# Antibody substitutions against a bacterial HipA-domain protein

The target is a bacterial HipA N-terminal subdomain 1 domain-containing protein.

Target sequence: MKPLVAEVYYNEQLAGILRRSESQFSFRYTADYVSSSLPPISLTLPKREGAFVSPVLFSFFFGLLAEGVAKDIQCRELKIDEQDDMLRLVKTAYSETIGAVTIREIPAV

Starting antibody Fv, numbered sequentially along each chain: VH: QVQLVQSGAEVKKPGASVKVSCKAFGYTFTRYIMHWVRQAPGQGLEWVGWIAPLKGVAKYAQKFQGRVTMTRDTSISTAYMELSRLRSDDTAVYYCARFNEGYDADGLDVWGQGTMVTVSS VL: DIQMTQSPSSVSASVGDRVTIACRASQDVAFLLNWYQQRPGKAPQLLIYAASSLLSGVPSRFSGSGSGTDFTLTINSLQPEDFATYYCQQDLSTPFTFGGGTKLEIK

Computed backbone of the complex, before any changes:
Amino acid sequence: MKPLVAEVYYNEQLAGILRRSESQFSFRYTADYVSSSLPPISLTLPKREGAFVSPVLFSFFFGLLAEGVAKDIQCRELKIDEQDDMLRLVKTAYSETIGAVTIREIPAV
Amino acid sequence: QVQLVQSGAEVKKPGASVKVSCKAFGYTFTRYIMHWVRQAPGQGLEWVGWIAPLKGVAKYAQKFQGRVTMTRDTSISTAYMELSRLRSDDTAVYYCARFNEGYDADGLDVWGQGTMVTVSS
Amino acid sequence: DIQMTQSPSSVSASVGDRVTIACRASQDVAFLLNWYQQRPGKAPQLLIYAASSLLSGVPSRFSGSGSGTDFTLTINSLQPEDFATYYCQQDLSTPFTFGGGTKLEIK
């Protein structure tokens, strides 16, 4: 599965890096964000140093994805495998996310 | 073009302090965490700590707590590591290394040339 | 702290050989495992990150595999310039510990 890397923002502040590699996921807060007074992006991802790892997209990020008919329309129009949650996230959550958290894919070099 | 240039070798007596500098070139110094790693002669690599240059937040391995201080001067893109109360077993090459969390790496992708610190009585 | 154990501590091989080096973590580190090459008298250089991703400019004869606690670095056609010591490192949590190293000697 293709590696993907995304910056995760809380109200324009870089909170951390979300990464997919070898069909696994990691999320790491930046050191500056951990030391700040800003809240964690999710209660399931408390602010700490080091990485969180999961064989599936973390539930907070999965919760940012469209569901039902909206999901079907997005996947058809963007030609995305609806089971590829990380790809859906980076293609749809950069400017349309409701709330404080936004996602920005790091472009390939 | 991206490189880290460290200060020169130091010879110290036990009980003294040493301060090693690491100047960054060719990238935005404040966007990457700087790590410090040491290597005693004939031995492996040992992680000492890191500093986040933007706000100056640092984290140290427990072994070095209370003896190491990492600082930086963002106006000259330079990181510093100071080790106090030196012992003979602190004799090592000390490296700075940039931690790249970007698309093209997730690790220490650029290293300084190393600074030999010799502690002898 | 997460301990990283490398084996073997040294290996001798001929140019053209396939060599494998093992790294074991004391705890599950998922894919957060890096490999470094250190040539004599030089600073270490990153070869592989995230268990299996080759850094740009690293020859394709190098490959990494594994996840969780057991990882392997493979060199698929040993060249004279591959004479070096190889270190694994986990970057899941601080301290970001290294393995003890594997010295590769060319016959």
């Amino acid at each position: 599965m293709k590696p993907l890397v995304a910056e995760v923002y809380y109200n324009e502040q870089l909170a951390g890096i979300l990464r997919r590699s070898e069909s696994q996921f990691s999320f790491r807060y930046t050191a500056d964000y951990v030391s700040s007074s800003l809240p964690p992006i999710s209660l399931t991802l408390p602010k700490r140093e080091g990485a969180f790892v999961s064989p599936v997209l973390f539930s907070f990020f999965f919760g940012l994805l469209a569901e039902g008919v909206a999901k079907d329309i997005q996947c058809r129009e963007l030609k995305i495998d609806e089971q590829d949650d990380m790809l859906r996230l980076v293609k749809t959550a950069y400017s349309e996310t409701i709330g404080a958290v936004t996602i920005r894919e790091i472009p390939a070099v | 073009q991206v490189q880290l240039v460290q200060s020169g070798a130091e010879v110290k007596k036990p009980g003294a302090s040493v301060k090693v500098s690491c100047k960054a070139f060719g990238y935005t110094f404040t966007r990457y965490i700087m790590h410090w790693v040491r290597q005693a002669p004939g031995q492996g690599l040992e992680w000492v700590g890191w500093i986040a240059p933007l706000k100056g937040v640092a984290k140290y391995a427990q072994k070095f707590q209370g003896r190491v201080t990492m600082t930086r001067d963002t106006s000259i893109s330079t990181a510093y590591m100071e080790l106090s109360r030196l012992r003979s077993d602190d004799t090592a090459v000390y490296y700075c290394a940039r931690f790249n969390e970007g698309y093209d790496a997730d690790g220490l992708d650029v290293w300084g040339q190393g600074t030999m610190v010799t502690v002898s009585s | 702290d997460i301990q990283m154990t490398q084996s073997p501590s040294s290996v001798s091989a001929s140019v053209g050989d396939r060599v494998t080096i093992a790294c074991r973590a004391s705890q599950d580190v998922a894919f957060l495992l890096n490999w470094y090459q250190q040539r004599p008298g030089k600073a270490p250089q990153l070869l592989i990150y995230a268990a299996s991703s080759l850094l740009s400019g690293v020859p394709s004869r190098f490959s990494g595999s594994g996840s969780g606690t057991d990882f392997t670095l493979t060199i698929n056609s040993l060249q004279p310039e591959d004479f070096a010591t190889y270190y694994c490192q986990q970057d899941l949590s601080t301290p970001f510990t290294f393995g003890g190293g594997t010295k590769l000697e060319i016959k």

Every structure and binding outcome here is a computed prediction, not a measurement.

## Light-chain L32T and S93H

Light-chain L32, in CDR-L1, rests against target S26 and V53, while S93 in CDR-L3 has no consistent contact. What happens to binding with L32T and S93H?

Predicted binding deteriorates, and the mutant cannot be placed reliably on the target. Threonine may cover target V53 less well than leucine, though either substitution could be responsible.

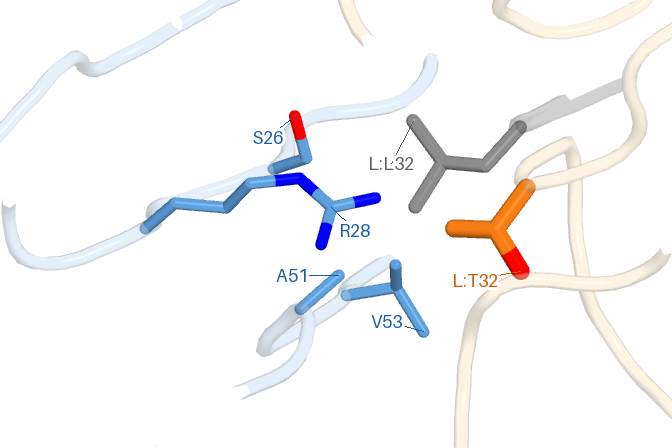
Light-chain L32T, old side chain gray and new orange, with target S26, R28, A51 and V53 in blue. Only one of the repeated predictions is pictured each time, with dashes for its possible hydrogen bonds; some don't hold up in repeat predictions, and the text doesn't count them.

## Light-chain L92W

In CDR-L3, light-chain L92 touches target A51 and V53 and hydrogen-bonds to A51, backbone to backbone. Would L92W be a step backward?

Yes, predicted binding worsens sharply. No dependable complex emerges, but the bulky indole plausibly crowds a spot where the two backbones must meet.

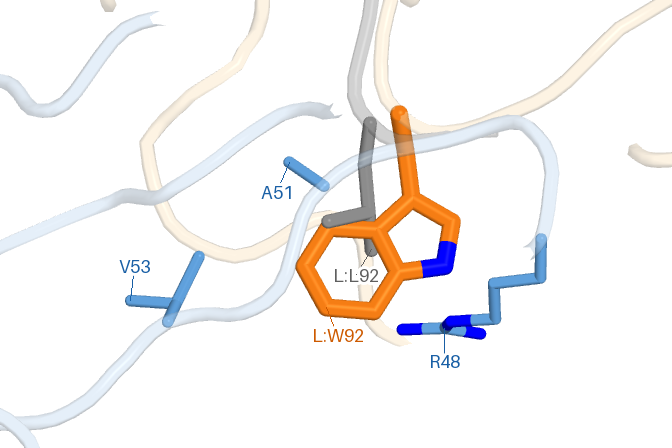
Light-chain L92W with target R48, A51 and V53.

## Light-chain D91W

Light-chain D91, also in CDR-L3, holds target R28 through a salt bridge and a backbone hydrogen bond. Would D91W tighten or loosen the grip?

Neither, by prediction, so the parent (the best design so far) stays. The salt bridge goes, the backbone bond survives, and heavy-chain Y103 shifts from target I106 to P107. The backbone may matter more here than the charge.

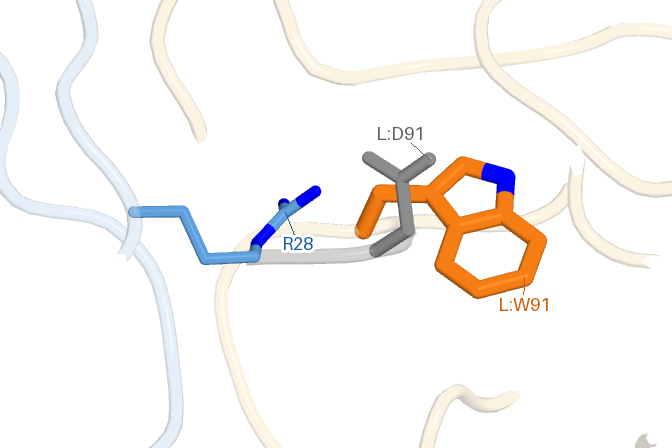
Light-chain D91W with target R28.

## Light-chain L32D

This mutant changes only the light-chain leucine lying against target S26 and V53. How does binding respond to L32D?

It is predicted to deteriorate badly, leaving the binding position uncertain. A carboxylate is costly to pull out of water, and the target's valine probably offers little in return.

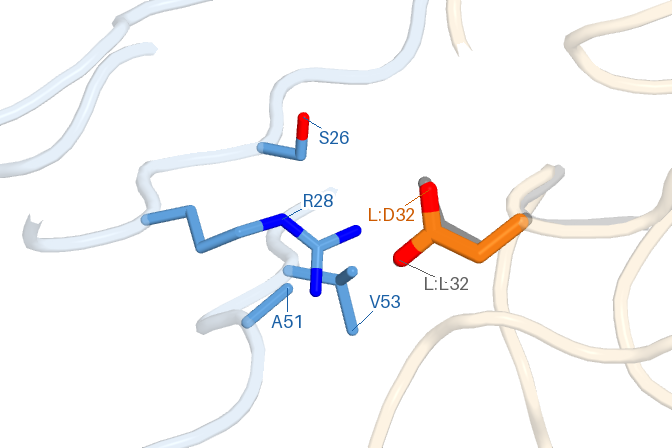
Light-chain L32D, overlaid on the parent's pose, with target S26, R28, A51 and V53.

## Light-chain F31I and L32S

Light-chain F31, in CDR-L1, spreads across target R19, S21, Q24, F25 and S26, and its neighbor L32 meets target S26 and V53. Would F31I with L32S set the binder back?

Yes, a long way, according to the prediction, which settles on no clear arrangement. Losing both the ring and the leucine likely removes much of this loop's nonpolar contact.

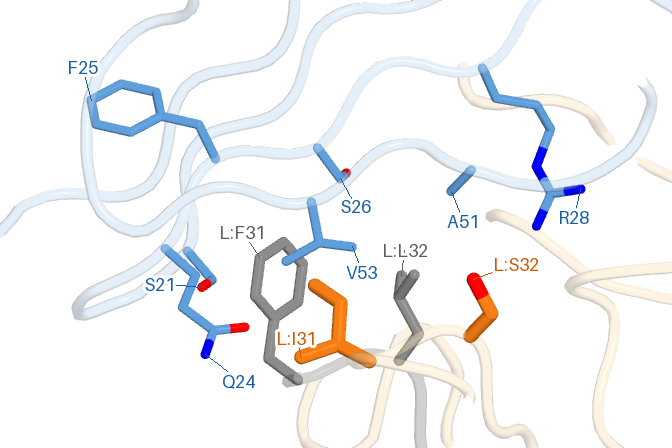
Light-chain F31I and L32S with target S21, Q24, F25, S26 and V53.

## Heavy-chain D106W and light-chain A50L

Heavy-chain D106, in CDR-H3, lies against target R19 and forms a salt bridge with it. Light-chain A50, in CDR-L2, grazes target S21. Would D106W and A50L strengthen or weaken the hold?

They greatly weaken the predicted hold, and the mutant's placement is unreliable. Two enlarged side chains may overfill the space around target R19 and S21, but their effects cannot be separated.

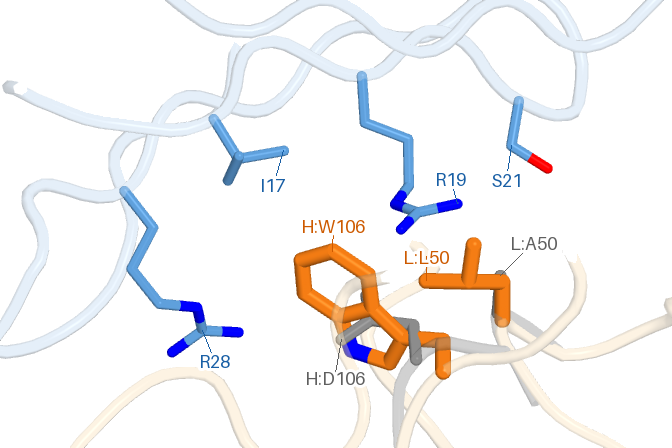
Heavy-chain D106W and light-chain A50L, overlaid on the parent's pose, with target I17, R19, S21 and R28.

## Light-chain F31G

The ring of light-chain F31 covers target R19, S21 and Q24 through S26. What happens when F31G removes the side chain altogether?

Computed binding declines, with no trustworthy structure to inspect. Glycine probably leaves those target strands uncovered and may make the loop floppier.

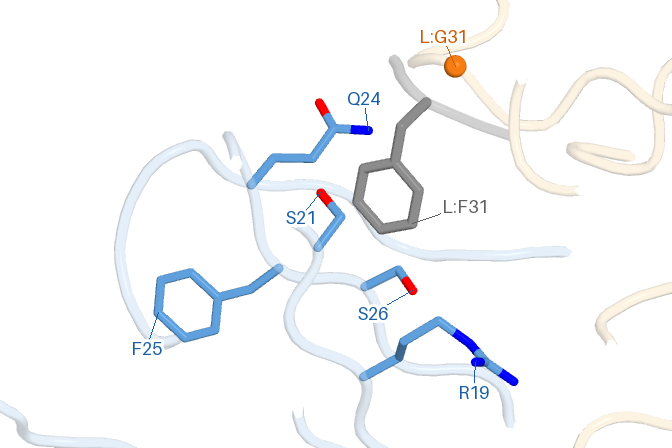
Light-chain F31G with target R19, S21, Q24, F25 and S26.

## Heavy-chain D106I

Heavy-chain D106 pairs its negative charge with target R19. Would D106I be a step backward?

No, it is a predicted step forward, and this mutant becomes the parent. Isoleucine still leans on target R19, heavy-chain Y103 reaches target V5, and light-chain T94 hydrogen-bonds to target E49. Heavy-chain A105 loses its backbone bond to target R19, and light-chain D91 its salt bridge to target R28. Arginine has a long hydrocarbon stem, and covering it may be worth more here than pairing its charge.

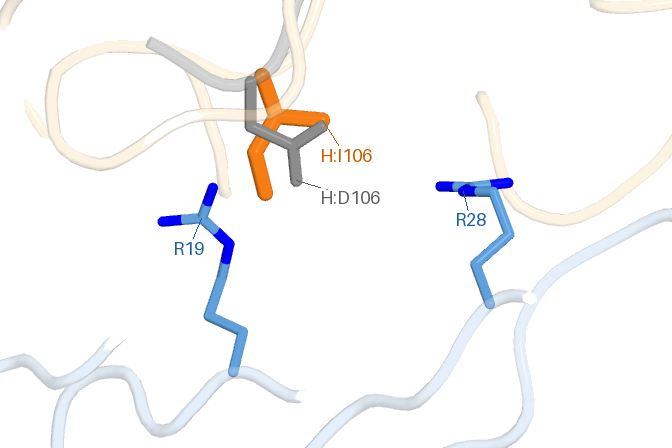
Heavy-chain D106I with target R19 and R28.

## Heavy-chain F99A and light-chain F31S

Heavy-chain F99, in CDR-H3, only brushes target R28, while light-chain F31 now sits on target Q24, F25, S26 and V53. Would F99A and F31S tighten or loosen the grip?

They loosen the modelled grip severely, and no convincing complex forms. Losing the light-chain ring is a likely contributor, given F31G, though heavy-chain F99 might also support its own loop.

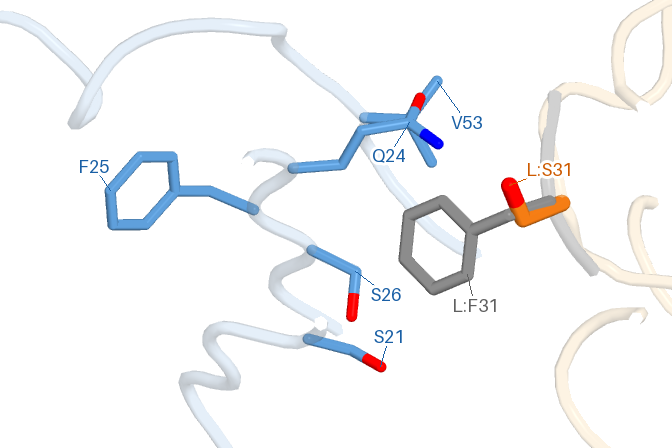
Light-chain F31S, overlaid on the parent's pose, with target S21, Q24, F25, S26 and V53.

## Heavy-chain I33V and light-chain S93D

Heavy-chain I33, in CDR-H1, skims target A31, and light-chain S93 just reaches target G50. What do I33V and S93D do to binding?

Predicted binding improves, and both substitutions carry forward. Light-chain D93 settles against target G50, while heavy-chain V33 has no lasting contact. The contacts recently gained with target V5 and E49 disappear. A closer fit to the target's G50 loop could explain the gain, but neither substitution is tested alone.

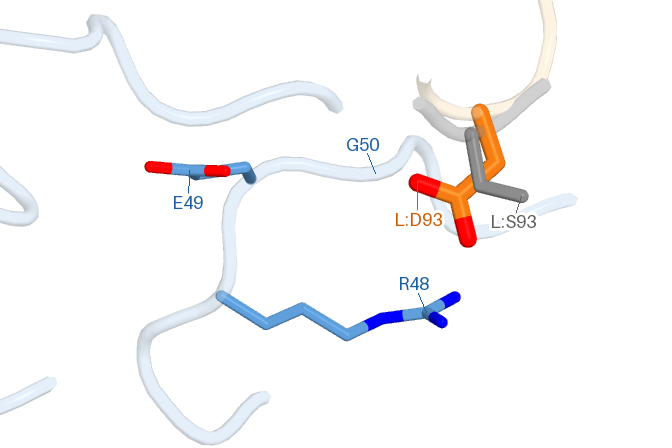
Light-chain S93D with target R48, E49 and G50.

## Heavy-chain G102Y and Y103N

In CDR-H3, heavy-chain G102 makes a backbone hydrogen bond to target R19, and heavy-chain Y103 lies against target P3, P107 and A108. Would G102Y with Y103N cost the binder ground?

Yes, computed binding worsens. The new tyrosine touches target I17 and I106 without that backbone bond, and the asparagine meets target I106 and V109. Polar contacts to target R19, E22 and R48 appear elsewhere, so the contacts give no clear explanation. The loop may rely on glycine's flexibility, or on a ring beside the target's prolines.

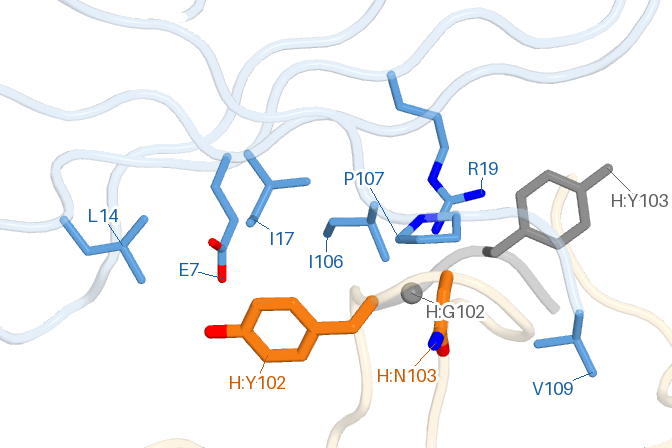
Heavy-chain G102Y and Y103N with target I17, R19, I106, P107 and V109.

## Heavy-chain I106L

Heavy-chain I106 rests on target R19. Would I106L, which moves the side chain's branch outward, firm up or relax the hold?

It firms up the predicted hold, giving a new parent. Leucine keeps the contact, while heavy-chain E101 gains a backbone hydrogen bond to target R19 and stops packing against target R28. Less bulk near the backbone may let CDR-H3 fit better around target R19.

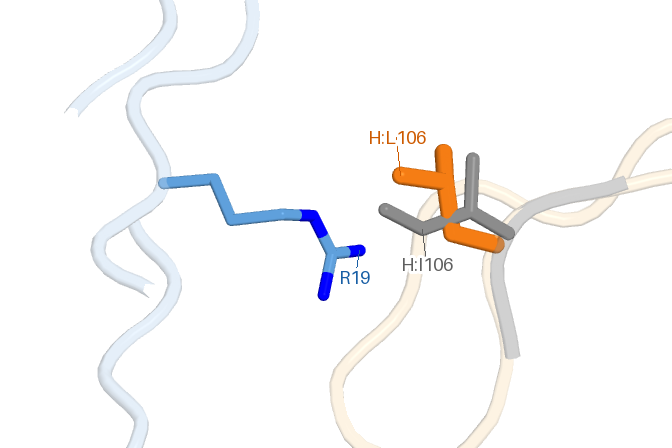
Heavy-chain I106L with target R19.

## Heavy-chain G102Q and light-chain L92Y

Heavy-chain G102 bonds through its backbone to target R19. Light-chain L92 does likewise with target R28 and A51, and nestles against A51. What becomes of binding with G102Q and L92Y?

It falls steeply in the prediction. Glutamine keeps the R19 bond, and tyrosine keeps target A51 and adds V53 but loses R28. Light-chain F31, L32 and D93 slip off target R19, V53 and G50 respectively, although D93 gains a salt bridge to target R48. As with L92W, a large ring may displace the light-chain loops, but the glutamine could contribute too.

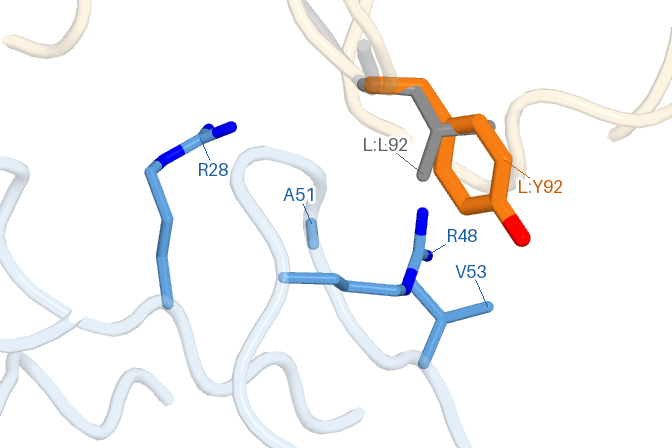
Light-chain L92Y with target R28, R48, A51 and V53.

## Heavy-chain L106D

Heavy-chain L106 lies along target R19. Would L106D, restoring the starting aspartate, be a setback?

Yes, binding is expected to worsen. The salt bridge to target R19 returns, but light-chain F31, L92 and D93 lose contacts with target R19, R28 and G50 respectively. This again suggests that a medium-sized nonpolar side chain suits the site better than an opposite charge.

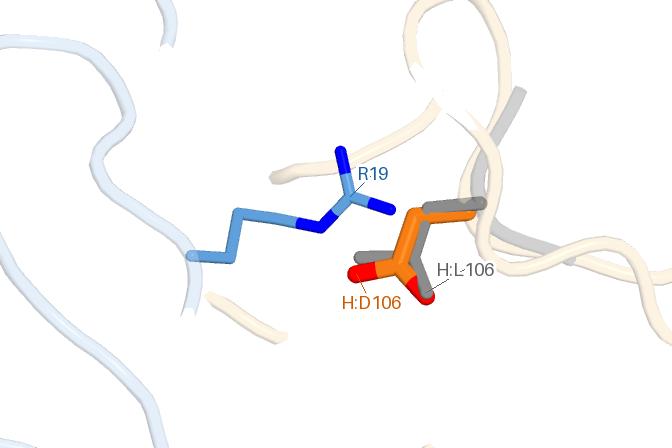
Heavy-chain L106D with target R19.

## Light-chain A50E

Light-chain A50 makes only glancing contact with target S21. Would A50E tighten or loosen the grip?

It loosens the predicted grip. Glutamate forms a salt bridge with target R19 and a hydrogen bond with target S21. However, light-chain F31 leaves target R19, light-chain framework residue S67 loses its hydrogen bond to target Q24, and heavy-chain Y103 leaves target P107. Accommodating the longer side chain seems to cost more than its new bonds repay.

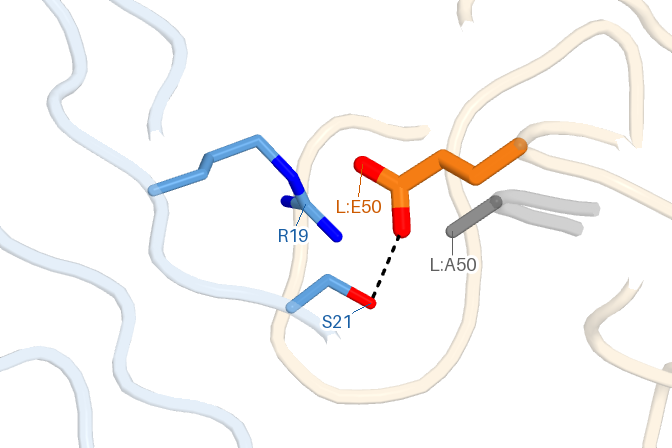
Light-chain A50E with target R19 and S21.

## Light-chain S52R

Light-chain S52, in CDR-L2, is just within reach of target E22. What happens to binding with S52R?

Predicted binding stays about level, and the parent is kept. Arginine forms a salt bridge with target E22, but competition from water and the cost of ordering a long side chain may cancel the benefit.

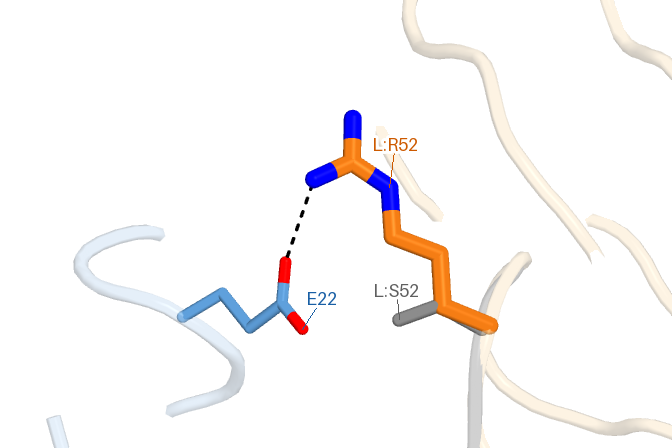
Light-chain S52R with target E22.

## Heavy-chain I33V and D106L with light-chain S93D

The best design overall carries these three substitutions and is predicted to bind far better than the start.

Final sequence: VH: QVQLVQSGAEVKKPGASVKVSCKAFGYTFTRYVMHWVRQAPGQGLEWVGWIAPLKGVAKYAQKFQGRVTMTRDTSISTAYMELSRLRSDDTAVYYCARFNEGYDALGLDVWGQGTMVTVSS VL: DIQMTQSPSSVSASVGDRVTIACRASQDVAFLLNWYQQRPGKAPQLLIYAASSLLSGVPSRFSGSGSGTDFTLTINSLQPEDFATYYCQQDLDTPFTFGGGTKLEIK

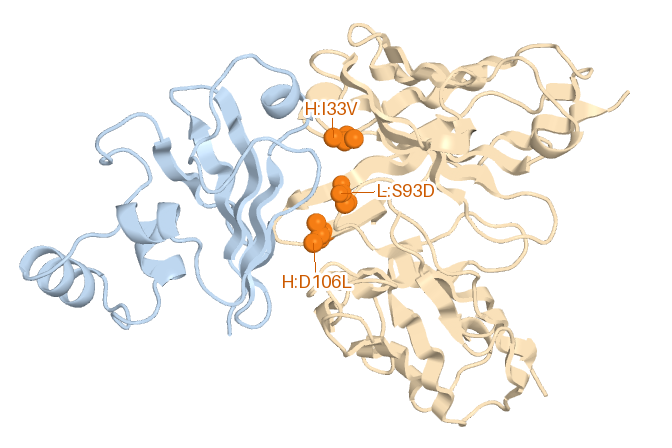
The final complex, target pale blue and binder pale orange, with heavy-chain I33V and D106L and light-chain S93D as orange spheres.

## What this target wants from a binder

The predictions favor close packing and backbone hydrogen bonds around target R19 and R28. Heavy-chain E101, G102 and A105 offer their backbones to target R19, and leucine is its best partner among the residues tried at heavy-chain 106. Target R28 takes backbone bonds from light-chain D91 and L92 and a salt bridge from heavy-chain E101.

On the light chain, they favor an aromatic ring at 31 across the target's strands, and leucines at 32 and 92 against target V53 and A51. Light-chain D93 with heavy-chain V33 is supported only as a pair, as is keeping heavy-chain G102 and Y103. Salt bridges from heavy-chain R31 and K59 to target E7 and E49 also appear in the final model, but go untested.

The predictions argue against small or polar replacements at light-chain 31 and 32, large rings at light-chain 92, and probably bigger side chains at light-chain 50. They also give little reason to chase extra salt bridges: those added to target R19 weaken predicted binding, and the one added to target E22 leaves it about the same.